Designing a minibinder against a DUF7700 protein

The target is a DUF7700 domain-containing protein from Nocardiaceae, possibly one domain of it: MLDDHVHPYRLGIPFDVMPVPVVPEHCVSLDAGPIRFTVESRTLTNDIMMRGLADAGMATPDPEYVASLDLDDSGMSLHVSGVADGLEYLRFDCFESEPHYHYIDHARGVNTVVRIDDVAEPDPAEWAIARMESRLPEMLEQAGASELAAVVRARWTEVEPAIAPVAELLRGNRR

The starting minibinder: MKSEEEKVIEFGMALLRYFAKKNGISSSKLTPQAREILERLVKEYPGDPKKVLDEFVSFLKIVLF

In silico complex, binder last:
Amino acid sequence: MLDDHVHPYRLGIPFDVMPVPVVPEHCVSLDAGPIRFTVESRTLTNDIMMRGLADAGMATPDPEYVASLDLDDSGMSLHVSGVADGLEYLRFDCFESEPHYHYIDHARGVNTVVRIDDVAEPDPAEWAIARMESRLPEMLEQAGASELAAVVRARWTEVEPAIAPVAELLRGNRR
Amino acid sequence: MKSEEEKVIEFGMALLRYFAKKNGISSSKLTPQAREILERLVKEYPGDPKKVLDEFVSFLKIVLF
């Protein structure tokens, strides 16, 4: 029977830790009125993680077990920040595996993570671009940025032209 | 006398601390949620520590990156 504590319509999973900041050397940014779009190339590897554990003096488990972990991933991230405050409110991690996005609510101190259903949405980058084109103010509101959302609506003619060049950057490593 | 499940949980928590350290963030706020997730995963995939850790690594990637 259904558990009264389970809500089938809950959007994402909230966490009390903010995601890691961008690595500037891997980023290209474009300011569009009140919004800064940042496209970042990310790579995660098993070797980096295992070296870090060894460097920290932590016991490593069975090597066969460690070798069985699938830690590798890469892809492009699209970050949406407010120019006035420099804060990131939305992040779309268009990775090859585990694509997802973040609503980053600074007032509540909450990072809400939502998985992109990669069966239904097999091209996470195209999905993220479509969200910028049609739903940016509403997604900013969901991230607790209602004032920025209102400014984006009022100055949409300054924001909208930036989406095409941002999309070109985001597509650049897809193949 | 640590169980197989507790050993898996301890390794997952070590991964969290490593990721947090490498990225200059404190793991202390995430520790209770991360442990709760690991405890759920060991119940969901009993006797399958590889699957538990694969899912936990996915969780860390999603939350932190």

Every structure and binding outcome here came from computation, and none was measured.

1. After K21Q, the binder likely bound about as before. Neither lysine nor glutamine at this helix 1 position gave a reliable pose on the target, so there were no contacts to compare. The starting design remained the parent.

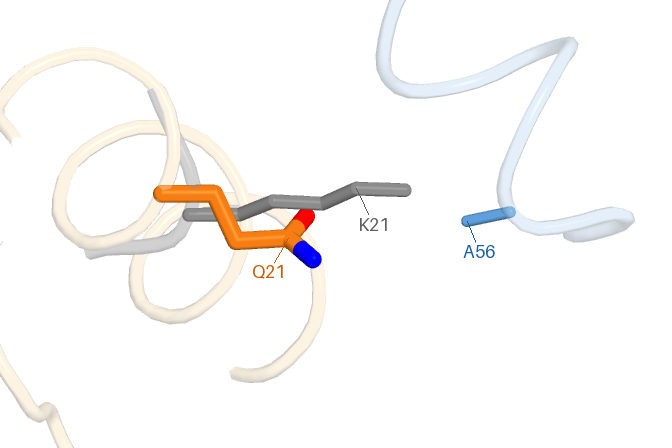
K21Q near target A56, with the old side chain in gray, the new one in orange and target residues in blue. These views use one predicted model apiece and draw its polar contacts as dashes; only those that persist from model to model count as bonds in the text.

2. Y18I+K21I+I25V, in helix 1 and the following loop, appeared to leave modeled binding unaffected. The binder still had no clear placement, and the mutations were dropped.

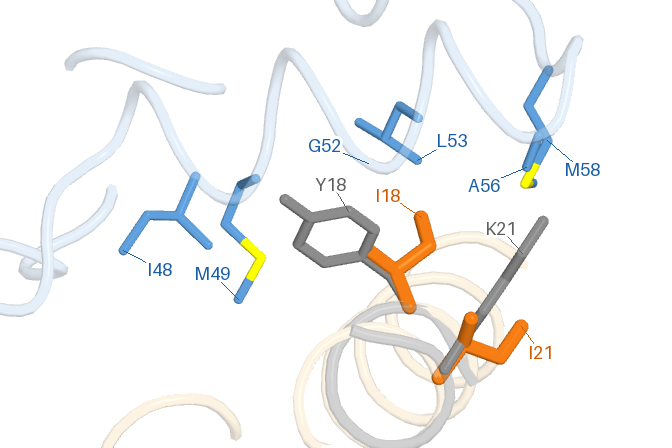
Y18I and K21I with target I48, M49, G52, L53, A56 and M58.

3. Under A14W, the predicted interface became much stronger. A defined pose emerged, with the helix 1 tryptophan nestled against target M50, L53, M58 and P61 and hydrogen-bonded to the target's A59 backbone. Its broad ring probably anchored a hydrophobic patch that alanine was too small to fill. This variant became the parent.

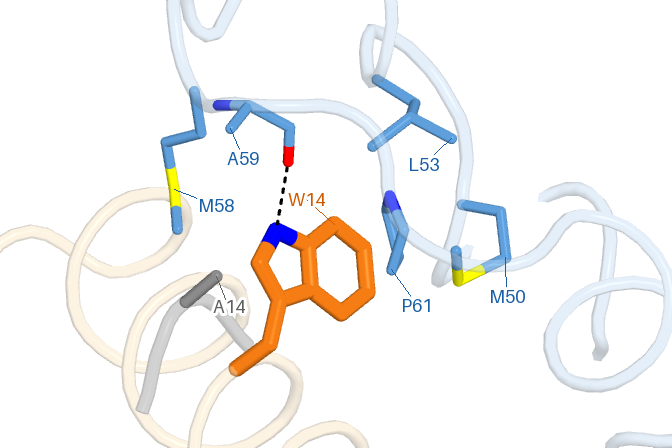
A14W with target M50, L53, M58, A59 and P61.

4. E44K+D54N+V57L greatly increased predicted affinity, and all three were carried forward. In helix 3, the binder's D54 had only grazed target D70, whereas asparagine hydrogen-bonded to the backbone of target S68 and D70, perhaps also relieving charge repulsion. Leucine at 57 kept valine's contact with target L71 and added L69. In helix 2, K44 came within light reach of target V6, H7 and P8. No single mutation could be credited.

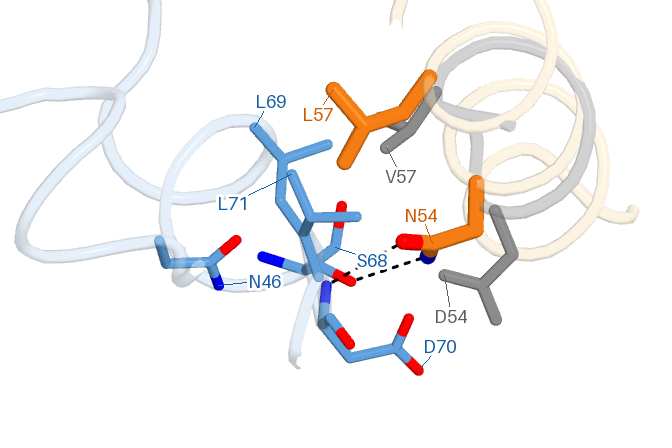
V57L and D54N with target N46, S68, L69, D70 and L71.

5. Under F59M+V63L+L64V, computed affinity fell sharply, and the variant was discarded. In the parent, these helix 3 residues had covered target Y9, F15 and V17. All stayed hydrophobic, yet the pose became uncertain, suggesting that shape mattered somewhere along this stretch.

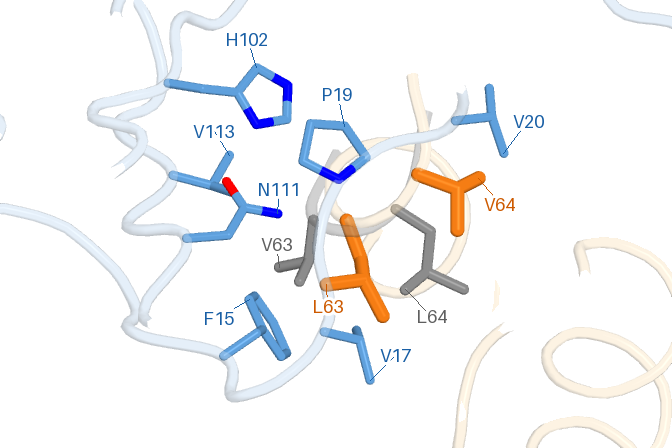
V63L and L64V with target F15, V17, P19, V20 and N111.

6. Predicted binding with F59L worsened greatly. Phenylalanine had touched both Y9 and F15 on the target, while leucine kept only F15. Spanning those aromatics probably required a ring, which would also fit the earlier result with methionine. The parent kept F59.

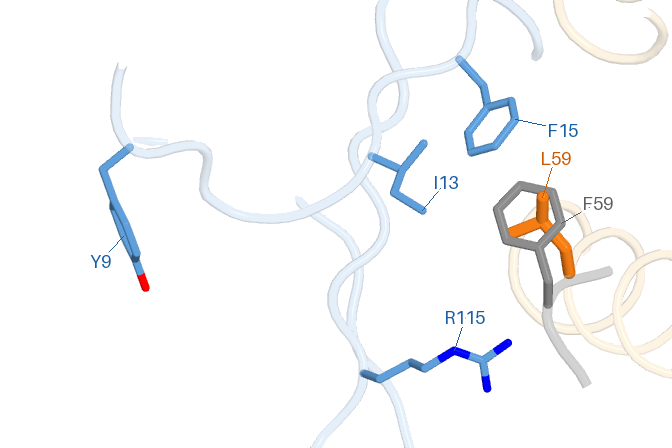
F59L with target Y9, I13, F15 and R115.

7. After Y18F+K44E+L57I, the binder likely bound far more loosely, so the parent stood. Its F18 stayed on the hydrophobic patch but lacked tyrosine's hydrogen bonds to the backbone of target M50 and R51. Glutamate at 44 gave up lysine's light contacts, while isoleucine at 57 still met target L69 and L71. The binder's E4, K7 and V8 also let go of target Y65. The cause could not be narrowed to one mutation.

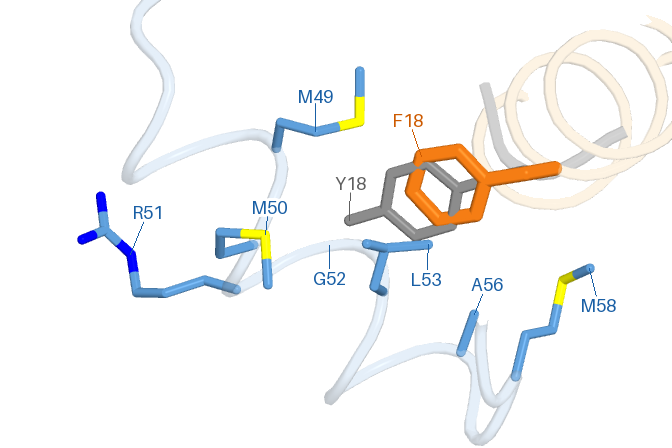
Y18F with target M49, M50, R51, G52, L53, A56 and M58.

8. K21Q, now modeled on a parent with a defined pose, appeared to leave binding unaffected and was not adopted. Like lysine, glutamine hydrogen-bonded to the backbone of target A56 and lay against target M58. A long side chain with a donor seemed sufficient, charged or not.

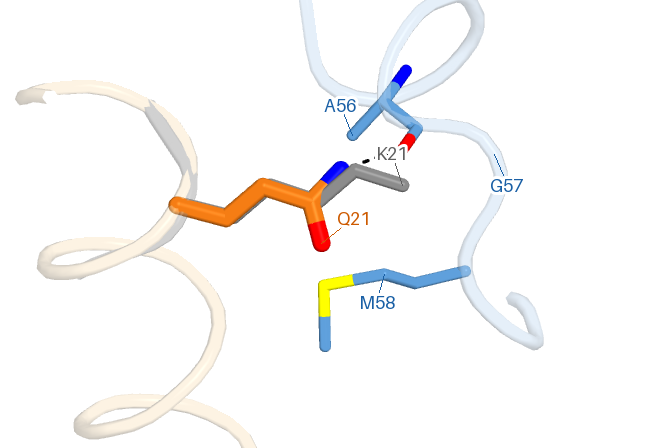
K21Q with target A56, G57 and M58.

9. Under Y18E+L53I+L64A, the predicted interface became much weaker, and the parent was retained. Glutamate at 18 held none of tyrosine's contacts, plausibly because a charge suited the hydrophobic patch poorly. Isoleucine at 53 only brushed target Y65, where leucine had packed. Alanine at 64 kept the backbone hydrogen bond to target V20 but lost target V17.

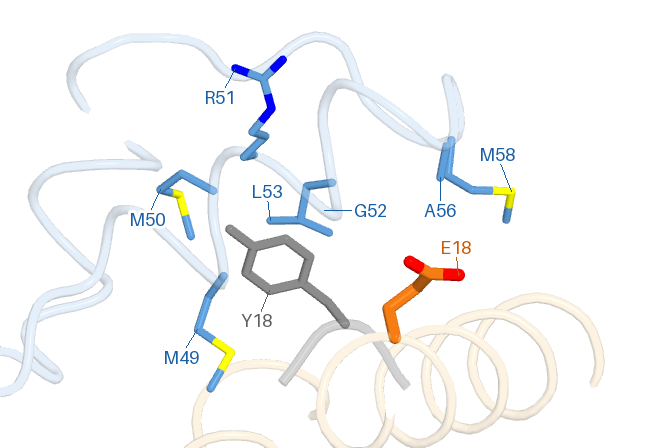
Y18E with target M49, M50, R51, G52, L53, A56 and M58.

10. K61Q greatly decreased predicted affinity. This helix 3 lysine had formed salt bridges with target D73 and E98, hydrogen-bonded to target S97 and rested against target L44 and F95. Glutamine touched only target L44 and L71. The acidic site apparently called for a positive charge, and the lysine stayed.

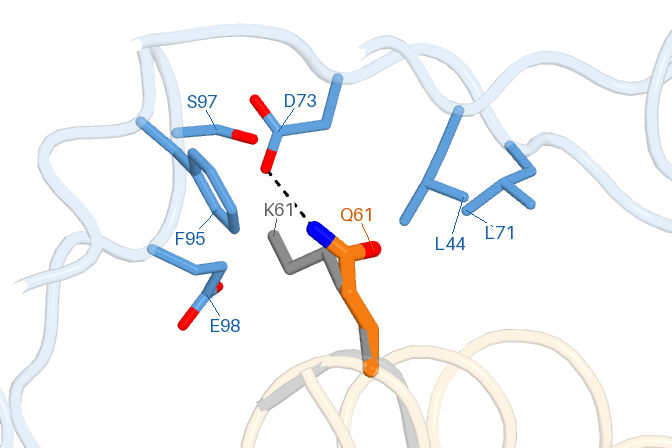
K61Q with target L44, L71, D73, F95, S97 and E98.

11. Under L15F+L30T+L64F, computed affinity dropped steeply, leaving the parent in place. Phenylalanine at 15 traded target L69 for M49 and M50. Threonine at 30, in helix 2, kept target V17 but lost F15. Phenylalanine at 64 added packing against target V20. Meanwhile, the binder's W14 lost target M50 and its hydrogen bond to A59, so the extra bulk may have shifted helix 1.

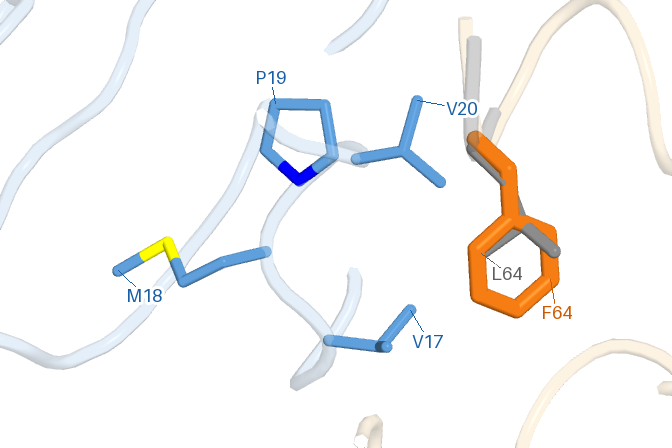
L64F with target V17, M18, P19 and V20.

12. Predicted binding with Y18F+L30F+L53V improved, making this the new parent. Phenylalanine at 30 kept leucine's contacts with target F15 and V17, added D16 and formed a backbone-to-backbone hydrogen bond with it. Valine at 53 still packed against target Y65, and the binder's F18 covered the hydrophobic patch without tyrosine's hydrogen bonds. The gain could not be assigned to one mutation, but losing that hydroxyl was evidently tolerable, so it need not explain variant 7.

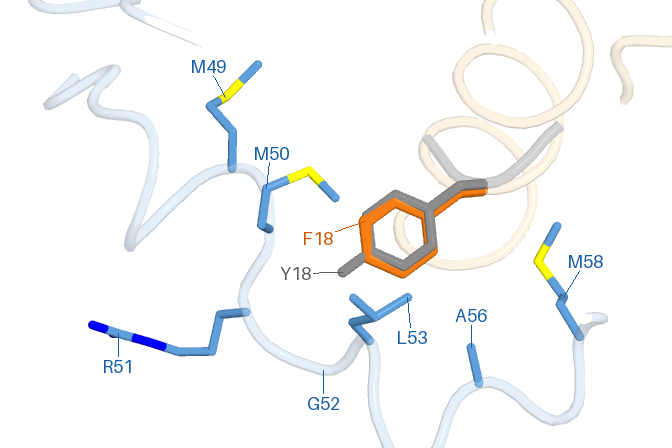
Y18F with target M49, M50, R51, G52, L53, A56 and M58.

13. After L64A, the binder likely bound far more loosely, and leucine was kept. Alanine preserved the backbone bond to target V20 but could not reach target V17, and the binder's F30 lost its bond to target D16. Valine and phenylalanine at 64 had also appeared in weaker variants, alongside other mutations, consistent with a preference for leucine's size and shape.

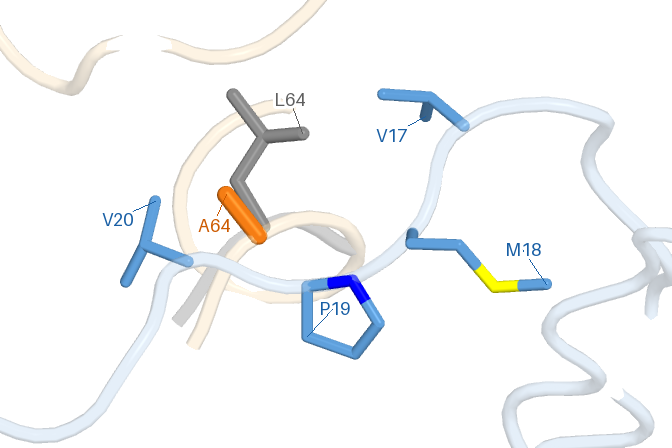
L64A with target V17, M18, P19 and V20.

14. R17K+N23S+F30Q appeared to impair modeled binding severely and was set aside. In helix 1, lysine at 17 lost arginine's faint contact with target M58, while serine at 23 kept target V20 and added P21. Glutamine at 30 left target F15 and V17 and only skimmed D16. Losing that hydrophobic cover was a plausible cause, though it was not tested alone.

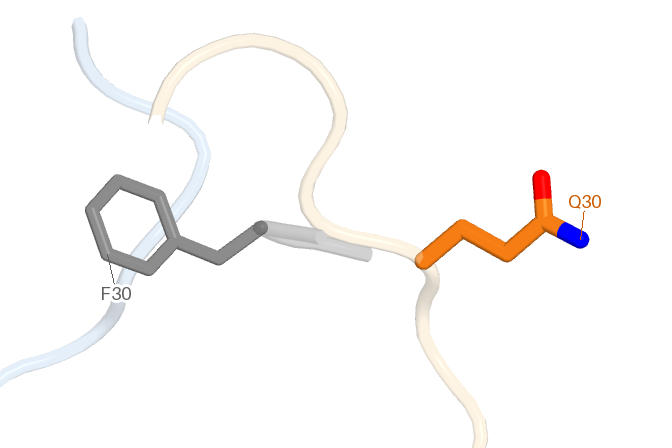
F30Q, with the old binder laid onto the new pose and no target residue close enough to be drawn.

15. Under K22W, the predicted interface became neither clearly stronger nor weaker. The helix 1 lysine had hydrogen-bonded to the backbone of target I48, M49 and R51, whereas tryptophan leaned on target I48, M49 and G52. The new packing may have offset the lost bonds. The parent was unchanged.

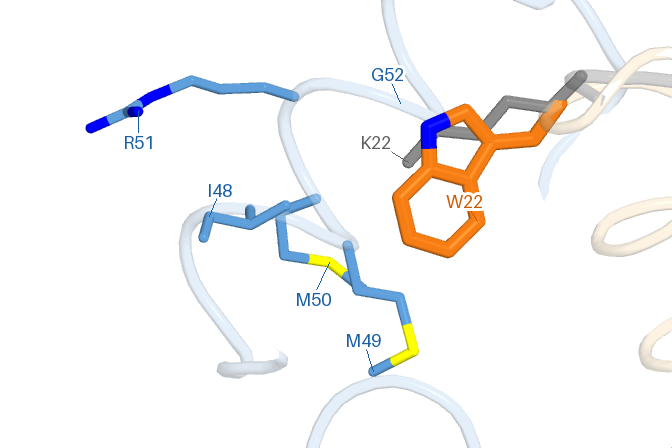
K22W with target I48, M49, M50, R51 and G52.

16. F30Y+P49K+E55K decreased predicted affinity and was not kept. Tyrosine at 30 still covered target F15, D16 and V17, but the backbone bond to D16 disappeared. In helix 3, lysine at 49 packed against target Y65, which proline had only grazed, and lysine at 55 lost glutamate's slight contact with target Y9. These small shifts did not single out a cause.

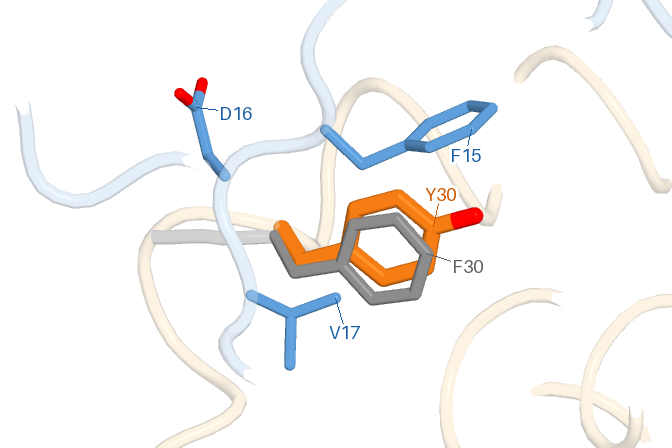
F30Y with target F15, D16 and V17.

17. Under K29R, computed affinity hardly moved, and the parent stayed. Lysine in helix 2 had just brushed target D16, whereas arginine formed a salt bridge with it and hydrogen-bonded to the target's G109 backbone. The contacts did not explain why this brought no gain.

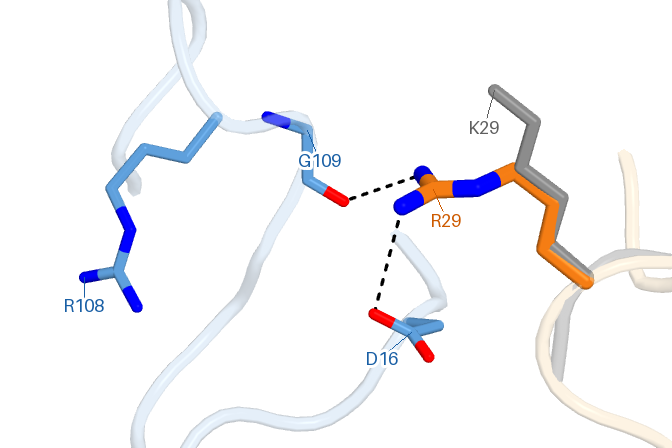
K29R with target D16, R108 and G109.

The best design was variant 12, which carried A14W+Y18F+L30F+E44K+L53V+D54N+V57L and was predicted to bind far better than the start: MKSEEEKVIEFGMWLLRFFAKKNGISSSKFTPQAREILERLVKKYPGDPKKVVNEFLSFLKIVLF

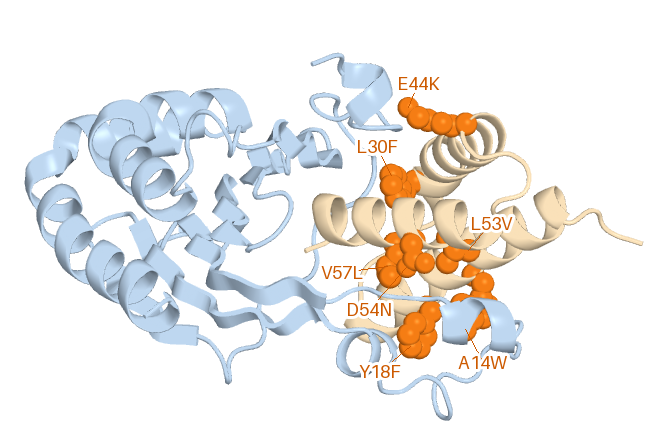
The final complex, with the target in pale blue, the binder in pale orange and side chains that differ from the start as orange spheres.

For this target, the predictions favored aromatic anchors on helix 1: tryptophan at binder position 14 and phenylalanine or tyrosine at 18, covering the patch around target M50, L53 and M58. On the target's Y9, F15 and V17 surface, they favored phenylalanine at binder position 59 and leucine at 64. Binder position 61 called for lysine beside acidic target D73 and E98. Phenylalanine at 30, asparagine at 54 and leucine at 57 also carried the modeled interface, though each arrived with other mutations.

The predictions argued against shrinking binder residues 14, 59 or 64 and against neutralizing 61. Less conclusively, they disfavored a charge at 18 or a polar residue at 30. Binder positions 21, 22 and 29 tolerated the substitutions tried, with no predicted benefit.